# Designing a minibinder against ribosome maturation factor RimM

RimM is a bacterial protein that assists in the maturation of the small ribosomal subunit.

Target sequence: MSDLICVGSVAGSFGVRGEVRLKSFCAVPEDIEMYSPLTDESGTARYPIVLTRAIKNGFAAHLGGVETKEEADALKGLRLYTQRDRLPSLPDDEFYHTDLIGLEVFDTGGTLLGKVISVQNHGAADLLEIGGAGLKSPVLLPFTQAAVPTVDLEQRRIVADPPEGLF

The binding site on RimM was rich in basic residues. It included a loop running from Ser13 to Arg17, the strand residues Arg21, Lys23 and Arg53, and a second loop containing Ile55, Lys56 and Asn57. Lys69 lay in a helix, and Lys76 and Glu164 in other loops.

Starting binder sequence: SPILRGRFSDGREFELDVERRRLTGSDPNGELEFDDTFSSEAELREFLEDYLDEFFSEEDIEAILRFFREYAR

Structure prediction before any mutation:
Amino acid sequence: MSDLICVGSVAGSFGVRGEVRLKSFCAVPEDIEMYSPLTDESGTARYPIVLTRAIKNGFAAHLGGVETKEEADALKGLRLYTQRDRLPSLPDDEFYHTDLIGLEVFDTGGTLLGKVISVQNHGAADLLEIGGAGLKSPVLLPFTQAAVPTVDLEQRRIVADPPEGLF
Amino acid sequence: SPILRGRFSDGREFELDVERRRLTGSDPNGELEFDDTFSSEAELREFLEDYLDEFFSEEDIEAILRFFREYAR
């Protein structure tokens, strides 16, 4: 029934006139606007979105029905969904480890974090070892939907939403 | 309560209230442009970076973060 997938989240208000800080989990960050209107996890609430400008960590955006800073603040933490079948670059649940090695890893704002050097398995979950891009030492990124919302083998890139302070 | 205030030559102003973890800024006419509450230094950096080259320079951002680190617990 529900074939929804998370494509972004609201990180808080932007400015004082009802815009939001929007993180995009799309492989091409701007594509999130193409999937407007987005929904909440249940699919019940609908949010038409318009990107107003690029910012370092994502976008400033206007969400339909959100007109005040207080309304925008109330949406901090909201995850935004679209139909899975609209996303040709959706993560596959299963990947060969060799297919992940060498992929470039970007944050939700489009900044390069590094490349996958290896994939490590420690029983319960896989970890991506990320190196390069000015990192002093490799970083171990959990290979979970929360930390790695997107793997795009065709574009050879990963979108990460890493735990704060990991990088 | 540690508070950092700045005024730019064009009349824009900002305030960082470390204890309340609040960052505000106003335009040259005194109208509020942003009013953010943050929960960590990492989130403060993200919010400051979202105003890079529009309100803050890179130098401003690093100075604000140094102040926060010095006076936050």

This 73-residue minibinder met the site mainly through its fourth strand and first helix. All structures and outcomes described here were predicted by computation, and none was measured. Each candidate was made from, and compared with, the best design up to that point, called the current lead.

## Strand 4 and helix 1 around Arg21

For the D36E variant, mutated in strand 4, the predicted strength of binding shrank. Binder Asp36 had formed a salt bridge with target Arg21. Glutamate kept the charge but added a methylene group, and it only grazed the target's Ser13, Gly15 and Lys69. Binder Tyr51 gained a hydrogen bond to the backbone of target Gly15, while Glu46 and Asp50 lost contacts with target Asn57. The longer side chain may have fitted poorly here, and the starting design remained the lead.

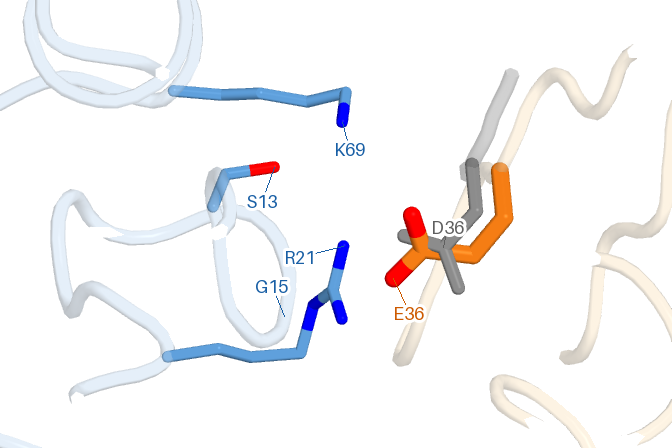
D36E near target Ser13, Gly15, Arg21 and Lys69, with the old side chain in gray, the new one in orange and target residues in blue. Here and below, any dashes link polar atoms that lie close in one sampled model; a bond that most other predictions lack is treated as absent in the text.

The next change was F47I/E54D, in helix 1 and the loop after it, and its effect was a tighter predicted hold on the target. Ile47 made little contact with target Arg21, against which phenylalanine had rested, while Asp54 preserved the salt bridge to target Arg53. Binder Asp50 now packed against Arg21 and Asn57, Tyr51 lost its hydrogen bond to Arg21, and Asp36 exchanged its Arg21 salt bridge for a hydrogen bond to target Ser13. The smaller side chains may have let the helix settle differently, although neither could be credited alone. Both mutations were carried forward.

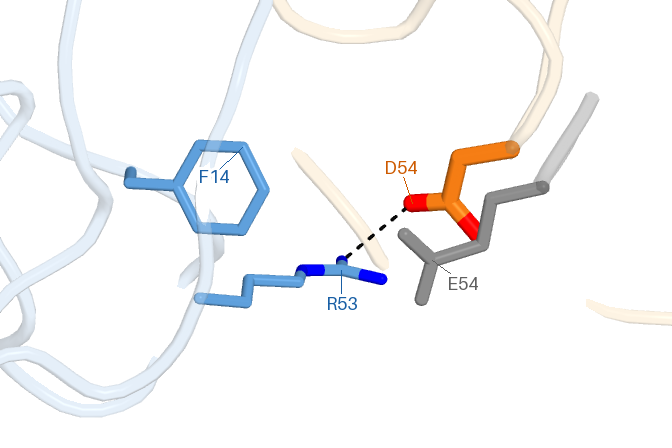
E54D with target Phe14 and Arg53.

Made again on this new background, D36E gave a candidate predicted to associate less readily than the current lead. This time Glu36 did form a salt bridge with target Arg21, in place of the hydrogen bond to Ser13. Glutamate had thus been unfavorable both with and without the bridge, which suggested that its length mattered more than its charge pairing. Asp36 was retained.

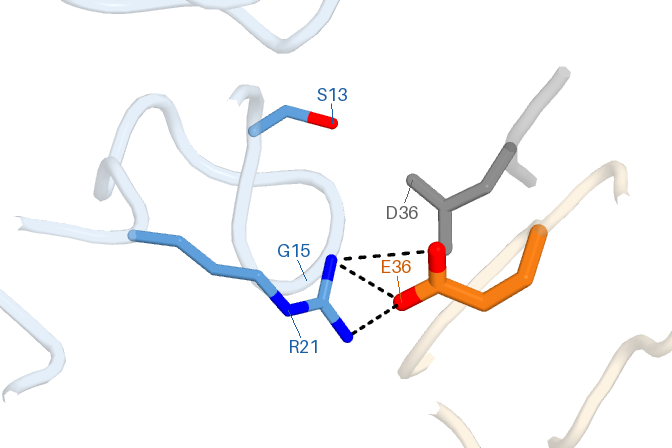
D36E with target Ser13, Gly15 and Arg21.

With I47F/Y51L, both in helix 1, the predicted affinity was lowered. Phe47 again rested against target Arg21. Leu51 still packed on target Phe14, but it lacked the hydroxyl group of tyrosine, and the hydrogen bond to the Gly15 backbone disappeared. Binder Asp36 switched from Ser13 back to Arg21, and Glu31 gained a salt bridge to target Arg17. Either mutation could have caused the decline, and neither was kept.

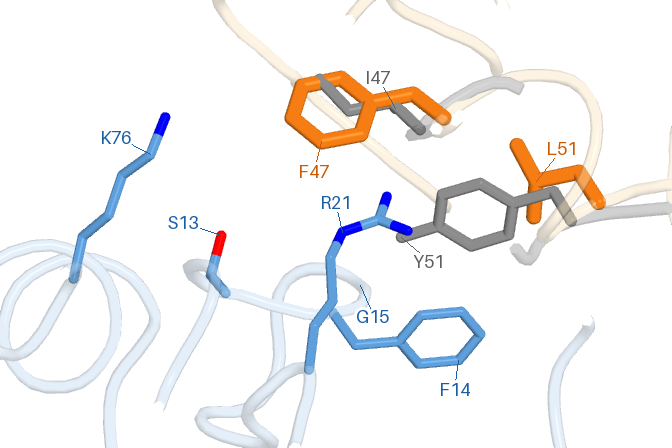
Y51L and I47F with target Ser13, Phe14, Gly15, Arg21 and Lys76.

## The Glu164 contact and strand 4

For the A42E variant, altered early in helix 1, the predicted strength of binding stayed about the same. Alanine had packed against target Glu164, whereas glutamate scarcely reached it. The flexible side chain could presumably avoid the like charge at little cost. The lead was unchanged.

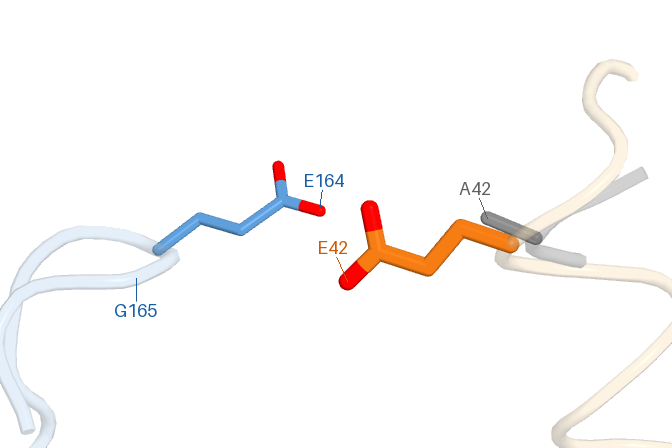
A42E beside target Glu164 and Gly165.

The strand 4 mutation D35W loosened the binder's modelled hold. Like aspartate, tryptophan packed on target Lys69 and hydrogen-bonded to it through the binder's backbone. Nearby contacts shifted, however. Binder Glu33 gained packing and a backbone-to-backbone hydrogen bond with target Val16, while Leu32 lost Val16 and Asp36 lost Ser13. A large neutral ring probably suited the neighborhood of a lysine less well than a small acid, and Asp35 stayed.

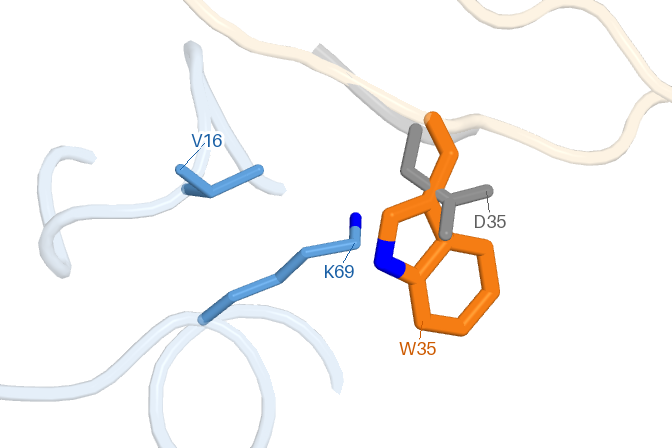
D35W with target Val16 and Lys69.

A candidate carrying E33H, also in strand 4, was predicted to associate far more readily than the current lead. Both glutamate and histidine only brushed target Gly15 and Val16, and the one new contact was a hydrogen bond from the backbone of binder Thr37 to target Lys76. These contacts did not explain so large a gain, although an indirect effect on the strand's placement was possible. This candidate became the lead.

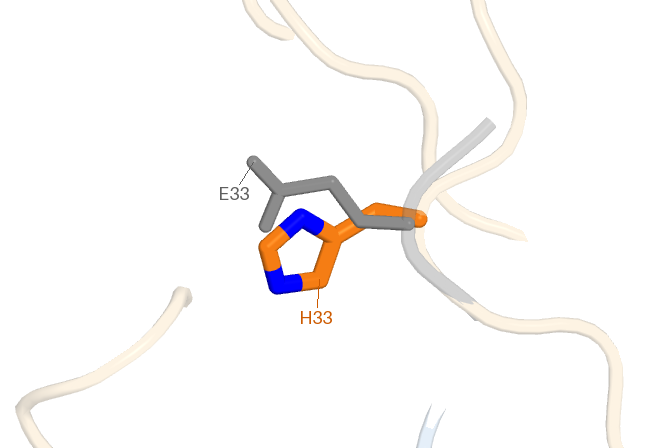
E33H, with no target residue close enough to be drawn.

## Helix 1 and the target's basic residues

When D50E was introduced into helix 1, the predicted affinity fell sharply. Asp50 had packed against target Arg21, Ile55 and Asn57, formed a salt bridge with Arg21, and hydrogen-bonded to both the side chain and backbone of Asn57. With glutamate, no reliable bound structure emerged. Since the charge was unchanged, the likely fault was geometric: one extra methylene could move the carboxylate out of register with several partners at once. The mutation was discarded.

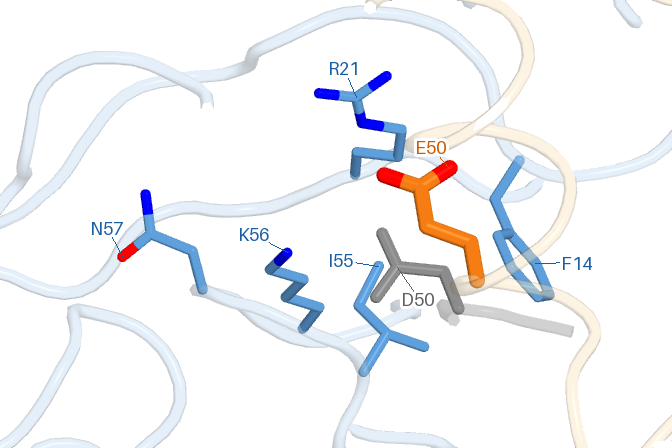
D50E with target Phe14, Arg21, Ile55, Lys56 and Asn57.

For the E43L/E49H variant, with two mutations in helix 1, the computed strength of binding dropped steeply. Binder Glu43 had formed a salt bridge with target Lys76, and Glu49 had packed on target Lys56 and hydrogen-bonded to Asn57. The candidate could not be placed on the target with confidence. Removing two acids opposite a basic surface was a plausible cause, but their separate contributions were unresolved. Both glutamates were retained.

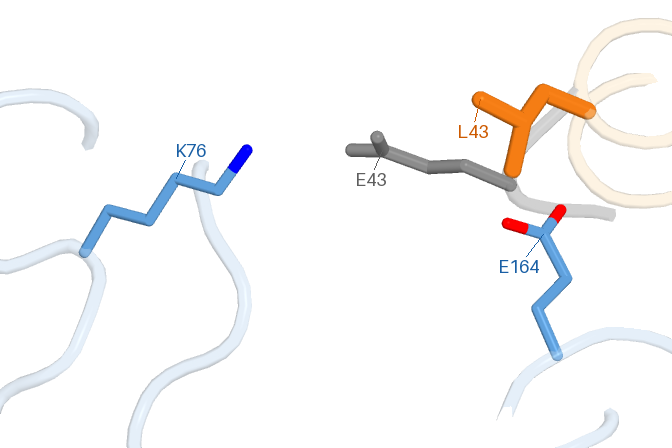
E43L with target Lys76 and Glu164.

The single change E43V left the predicted hold much looser. Valine could not pair with target Lys76 and made only a glancing contact with Glu164. Binder Thr37 also lost its backbone hydrogen bond to Lys76, and Glu46 lost both its salt bridge to target Lys23 and its backbone hydrogen bond to Asn57. The ion pair at position 43 therefore appeared to support neighboring contacts, though valine's low helix propensity may have added to the cost. The lead stood.

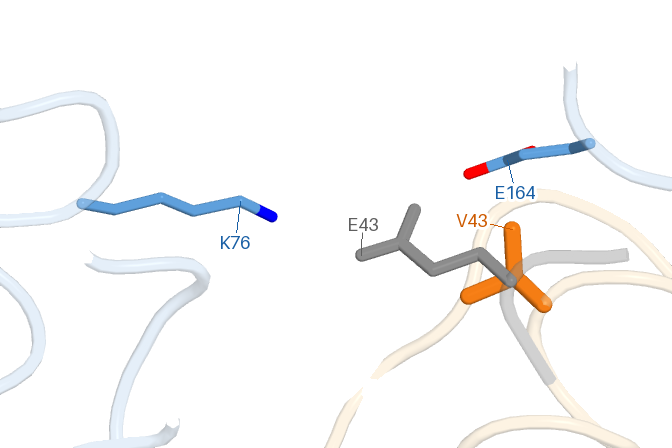
E43V with target Lys76 and Glu164.

The D50H candidate was expected to associate far less readily than the current lead. Histidine packed on target Arg21 and hydrogen-bonded to it, but the salt bridge and the contacts with Ile55 and Asn57 were gone. Elsewhere the binder lost both links to target Lys76 and its packing on Lys69. New salt bridges to target Arg17 and Lys69 and a backbone hydrogen bond to Val16 did not compensate. Together with D50E, this implied that position 50 needed both the charge and the short reach of aspartate, which was kept.

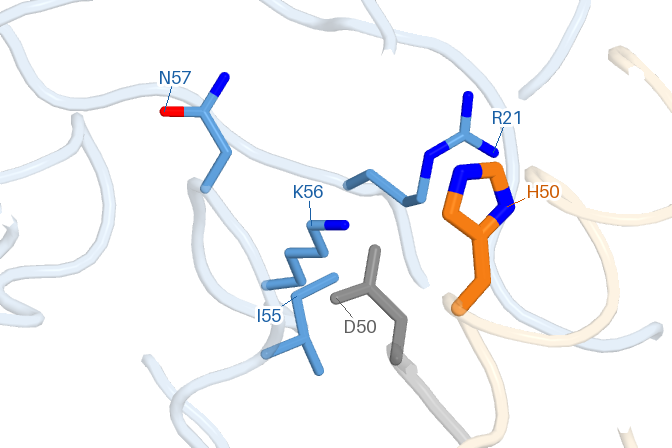
D50H with target Arg21, Ile55, Lys56 and Asn57.

## Along strand 4 and helix 1

With D36S in strand 4, the predicted affinity was raised. Aspartate had hydrogen-bonded to target Ser13, whereas serine made no persistent contact with the target, so no new interaction accounted for the gain. Given the two results with glutamate, one reasonable inference was that a small side chain fitted best here. Serine might also have avoided the cost of partly shielding a charge from water. D36S joined the lead.

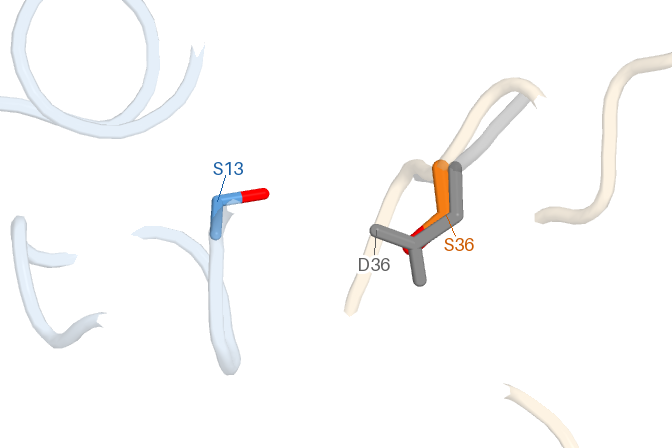
D36S beside target Ser13.

For the E46Y variant, mutated in helix 1, the predicted strength of binding shrank greatly, and no dependable pose was found. Binder Glu46 had made a salt bridge to target Lys23 and a backbone hydrogen bond to Asn57. Tyrosine could not supply the charge, and its ring may have crowded this polar region. Glu46 was retained.

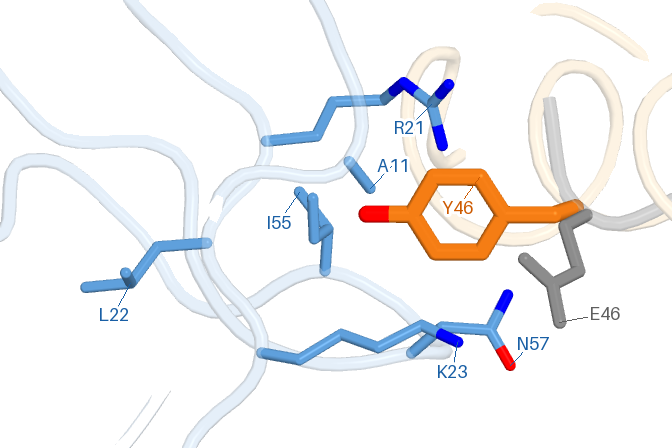
The E46Y variant laid onto the earlier design's pose, with target Ala11, Arg21, Leu22, Lys23, Ile55 and Asn57.

The next change, F34Y in strand 4, made the modelled hold far looser. Both rings had only marginal contact with target Gly15 and Val16. Binder Leu32 moved from Val16 to target Phe14, and His33 packed on Val16 instead. These small shifts did not explain the size of the loss. The added hydroxyl may have disturbed the binder's own packing, and Phe34 stayed.

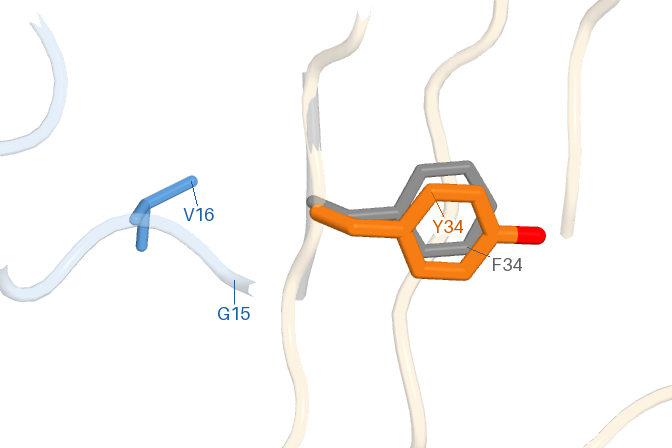
F34Y with target Gly15 and Val16.

At the adjacent position, D35M gave a candidate predicted to associate much less readily than the current lead. Its placement was too uncertain to show whether the packing and backbone hydrogen bond to target Lys69 survived. Methionine, like tryptophan, was larger than aspartate and uncharged, so either size or charge could have mattered. The mutation was dropped.

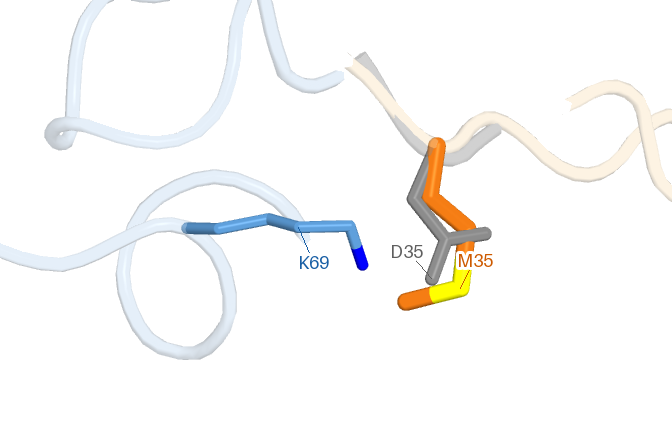
The D35M variant laid onto the earlier design's pose, with target Lys69.

With E43S in helix 1, the computed affinity was lowered. Serine lost the salt bridge to target Lys76 and only skimmed Glu164. The penalty was milder than that of valine, and no further contacts were lost. A polar and a hydrophobic replacement had now each given up the same ion pair, strengthening the inference that it mattered. Glu43 remained.

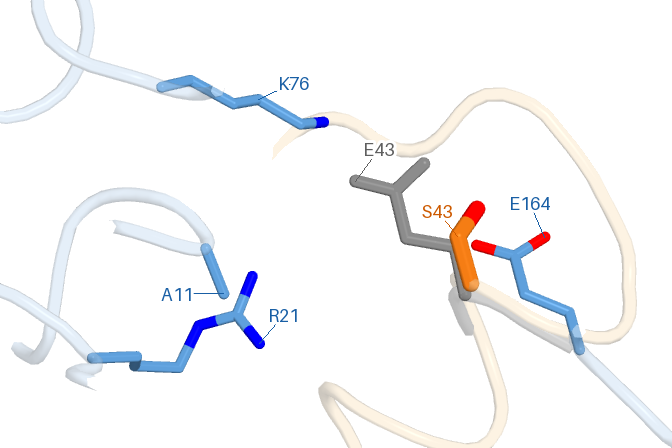
E43S with target Ala11, Arg21, Lys76 and Glu164.

## The Val16 and Glu164 contacts

For the L32A variant, altered in the loop before strand 4, the predicted strength of binding held roughly steady. Alanine still packed on target Val16, and binder Glu31 gained a salt bridge to target Arg17. The bulk of leucine seemed dispensable, but with no clear advantage to removing it, the lead was unchanged.

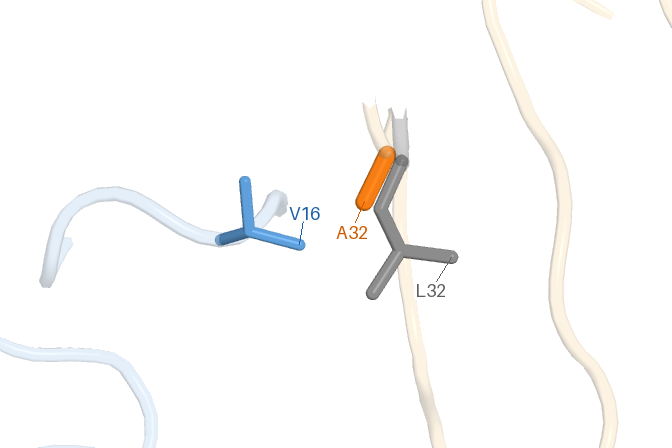
L32A beside target Val16.

The helix 1 change A42K left the predicted hold neither clearly tighter nor looser. Lysine kept alanine's packing on target Glu164, added packing on Pro163 and formed a salt bridge with Asp161, but it also approached the positive charge of target Lys23. Binder Glu41 came up against the like-charged Glu164, and Glu46 packed on target Asn57. Attraction and repulsion may have cancelled, and Ala42 was kept.

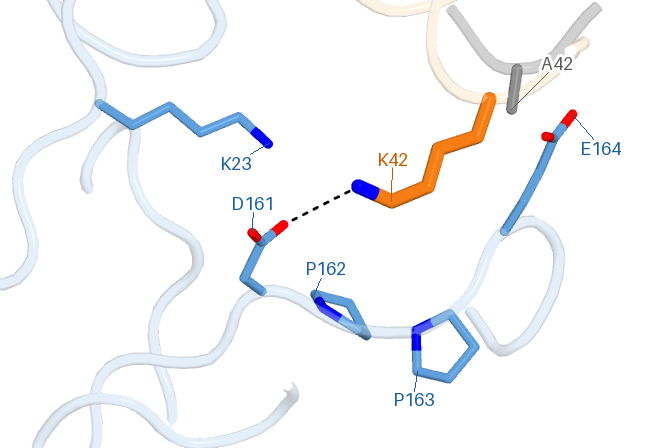
A42K with target Lys23, Asp161, Pro162, Pro163 and Glu164.

## What RimM asks of a binder

The best design carried E33H/D36S/F47I/E54D. It had a confidently modelled interface and was predicted to bind far better than the starting design.

Final binder sequence: SPILRGRFSDGREFELDVERRRLTGSDPNGELHFDSTFSSEAELREILEDYLDDFFSEEDIEAILRFFREYAR

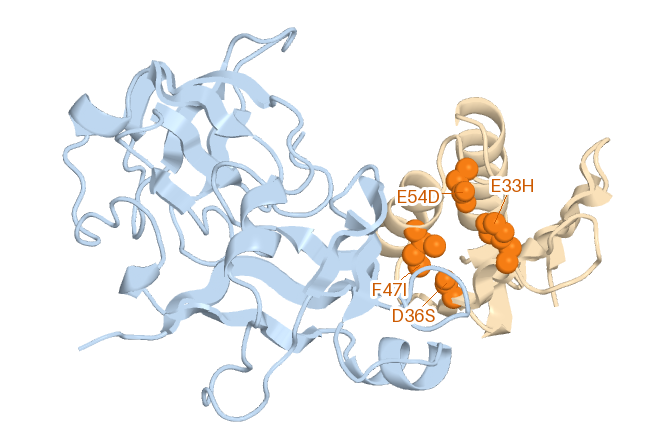
The final complex, with the target in pale blue, the binder in pale orange and the side chains that differ from the start as orange spheres.

The predictions favored acidic side chains on helix 1, each matched in reach to its partner. Binder Asp50 was central, linking target Arg21, Ile55 and Asn57, while Glu43 paired with target Lys76 and Glu46 with Lys23. Binder Tyr51 against target Phe14 and Gly15, Glu49 against Lys56 and Asn57, and Asp54 against Arg53 extended the interface. These three, like Ile47, were tested only in paired mutations, so their individual importance remained uncertain.

On strand 4, the predictions favored aspartate at position 35 beside target Lys69 and a small serine at 36. They also preferred His33 and Phe34, although neither made much direct contact. Binder positions 32 and 42 tolerated the replacements tried.

The changes the predictions disfavored were lengthening Asp50, removing the charge at 43, 46 or 50, placing a large neutral residue at 35 or glutamate at 36, and adding a hydroxyl to Phe34. An extra salt bridge was no guarantee of better predicted binding, and keeping the existing charge pairs well aligned appeared to matter more.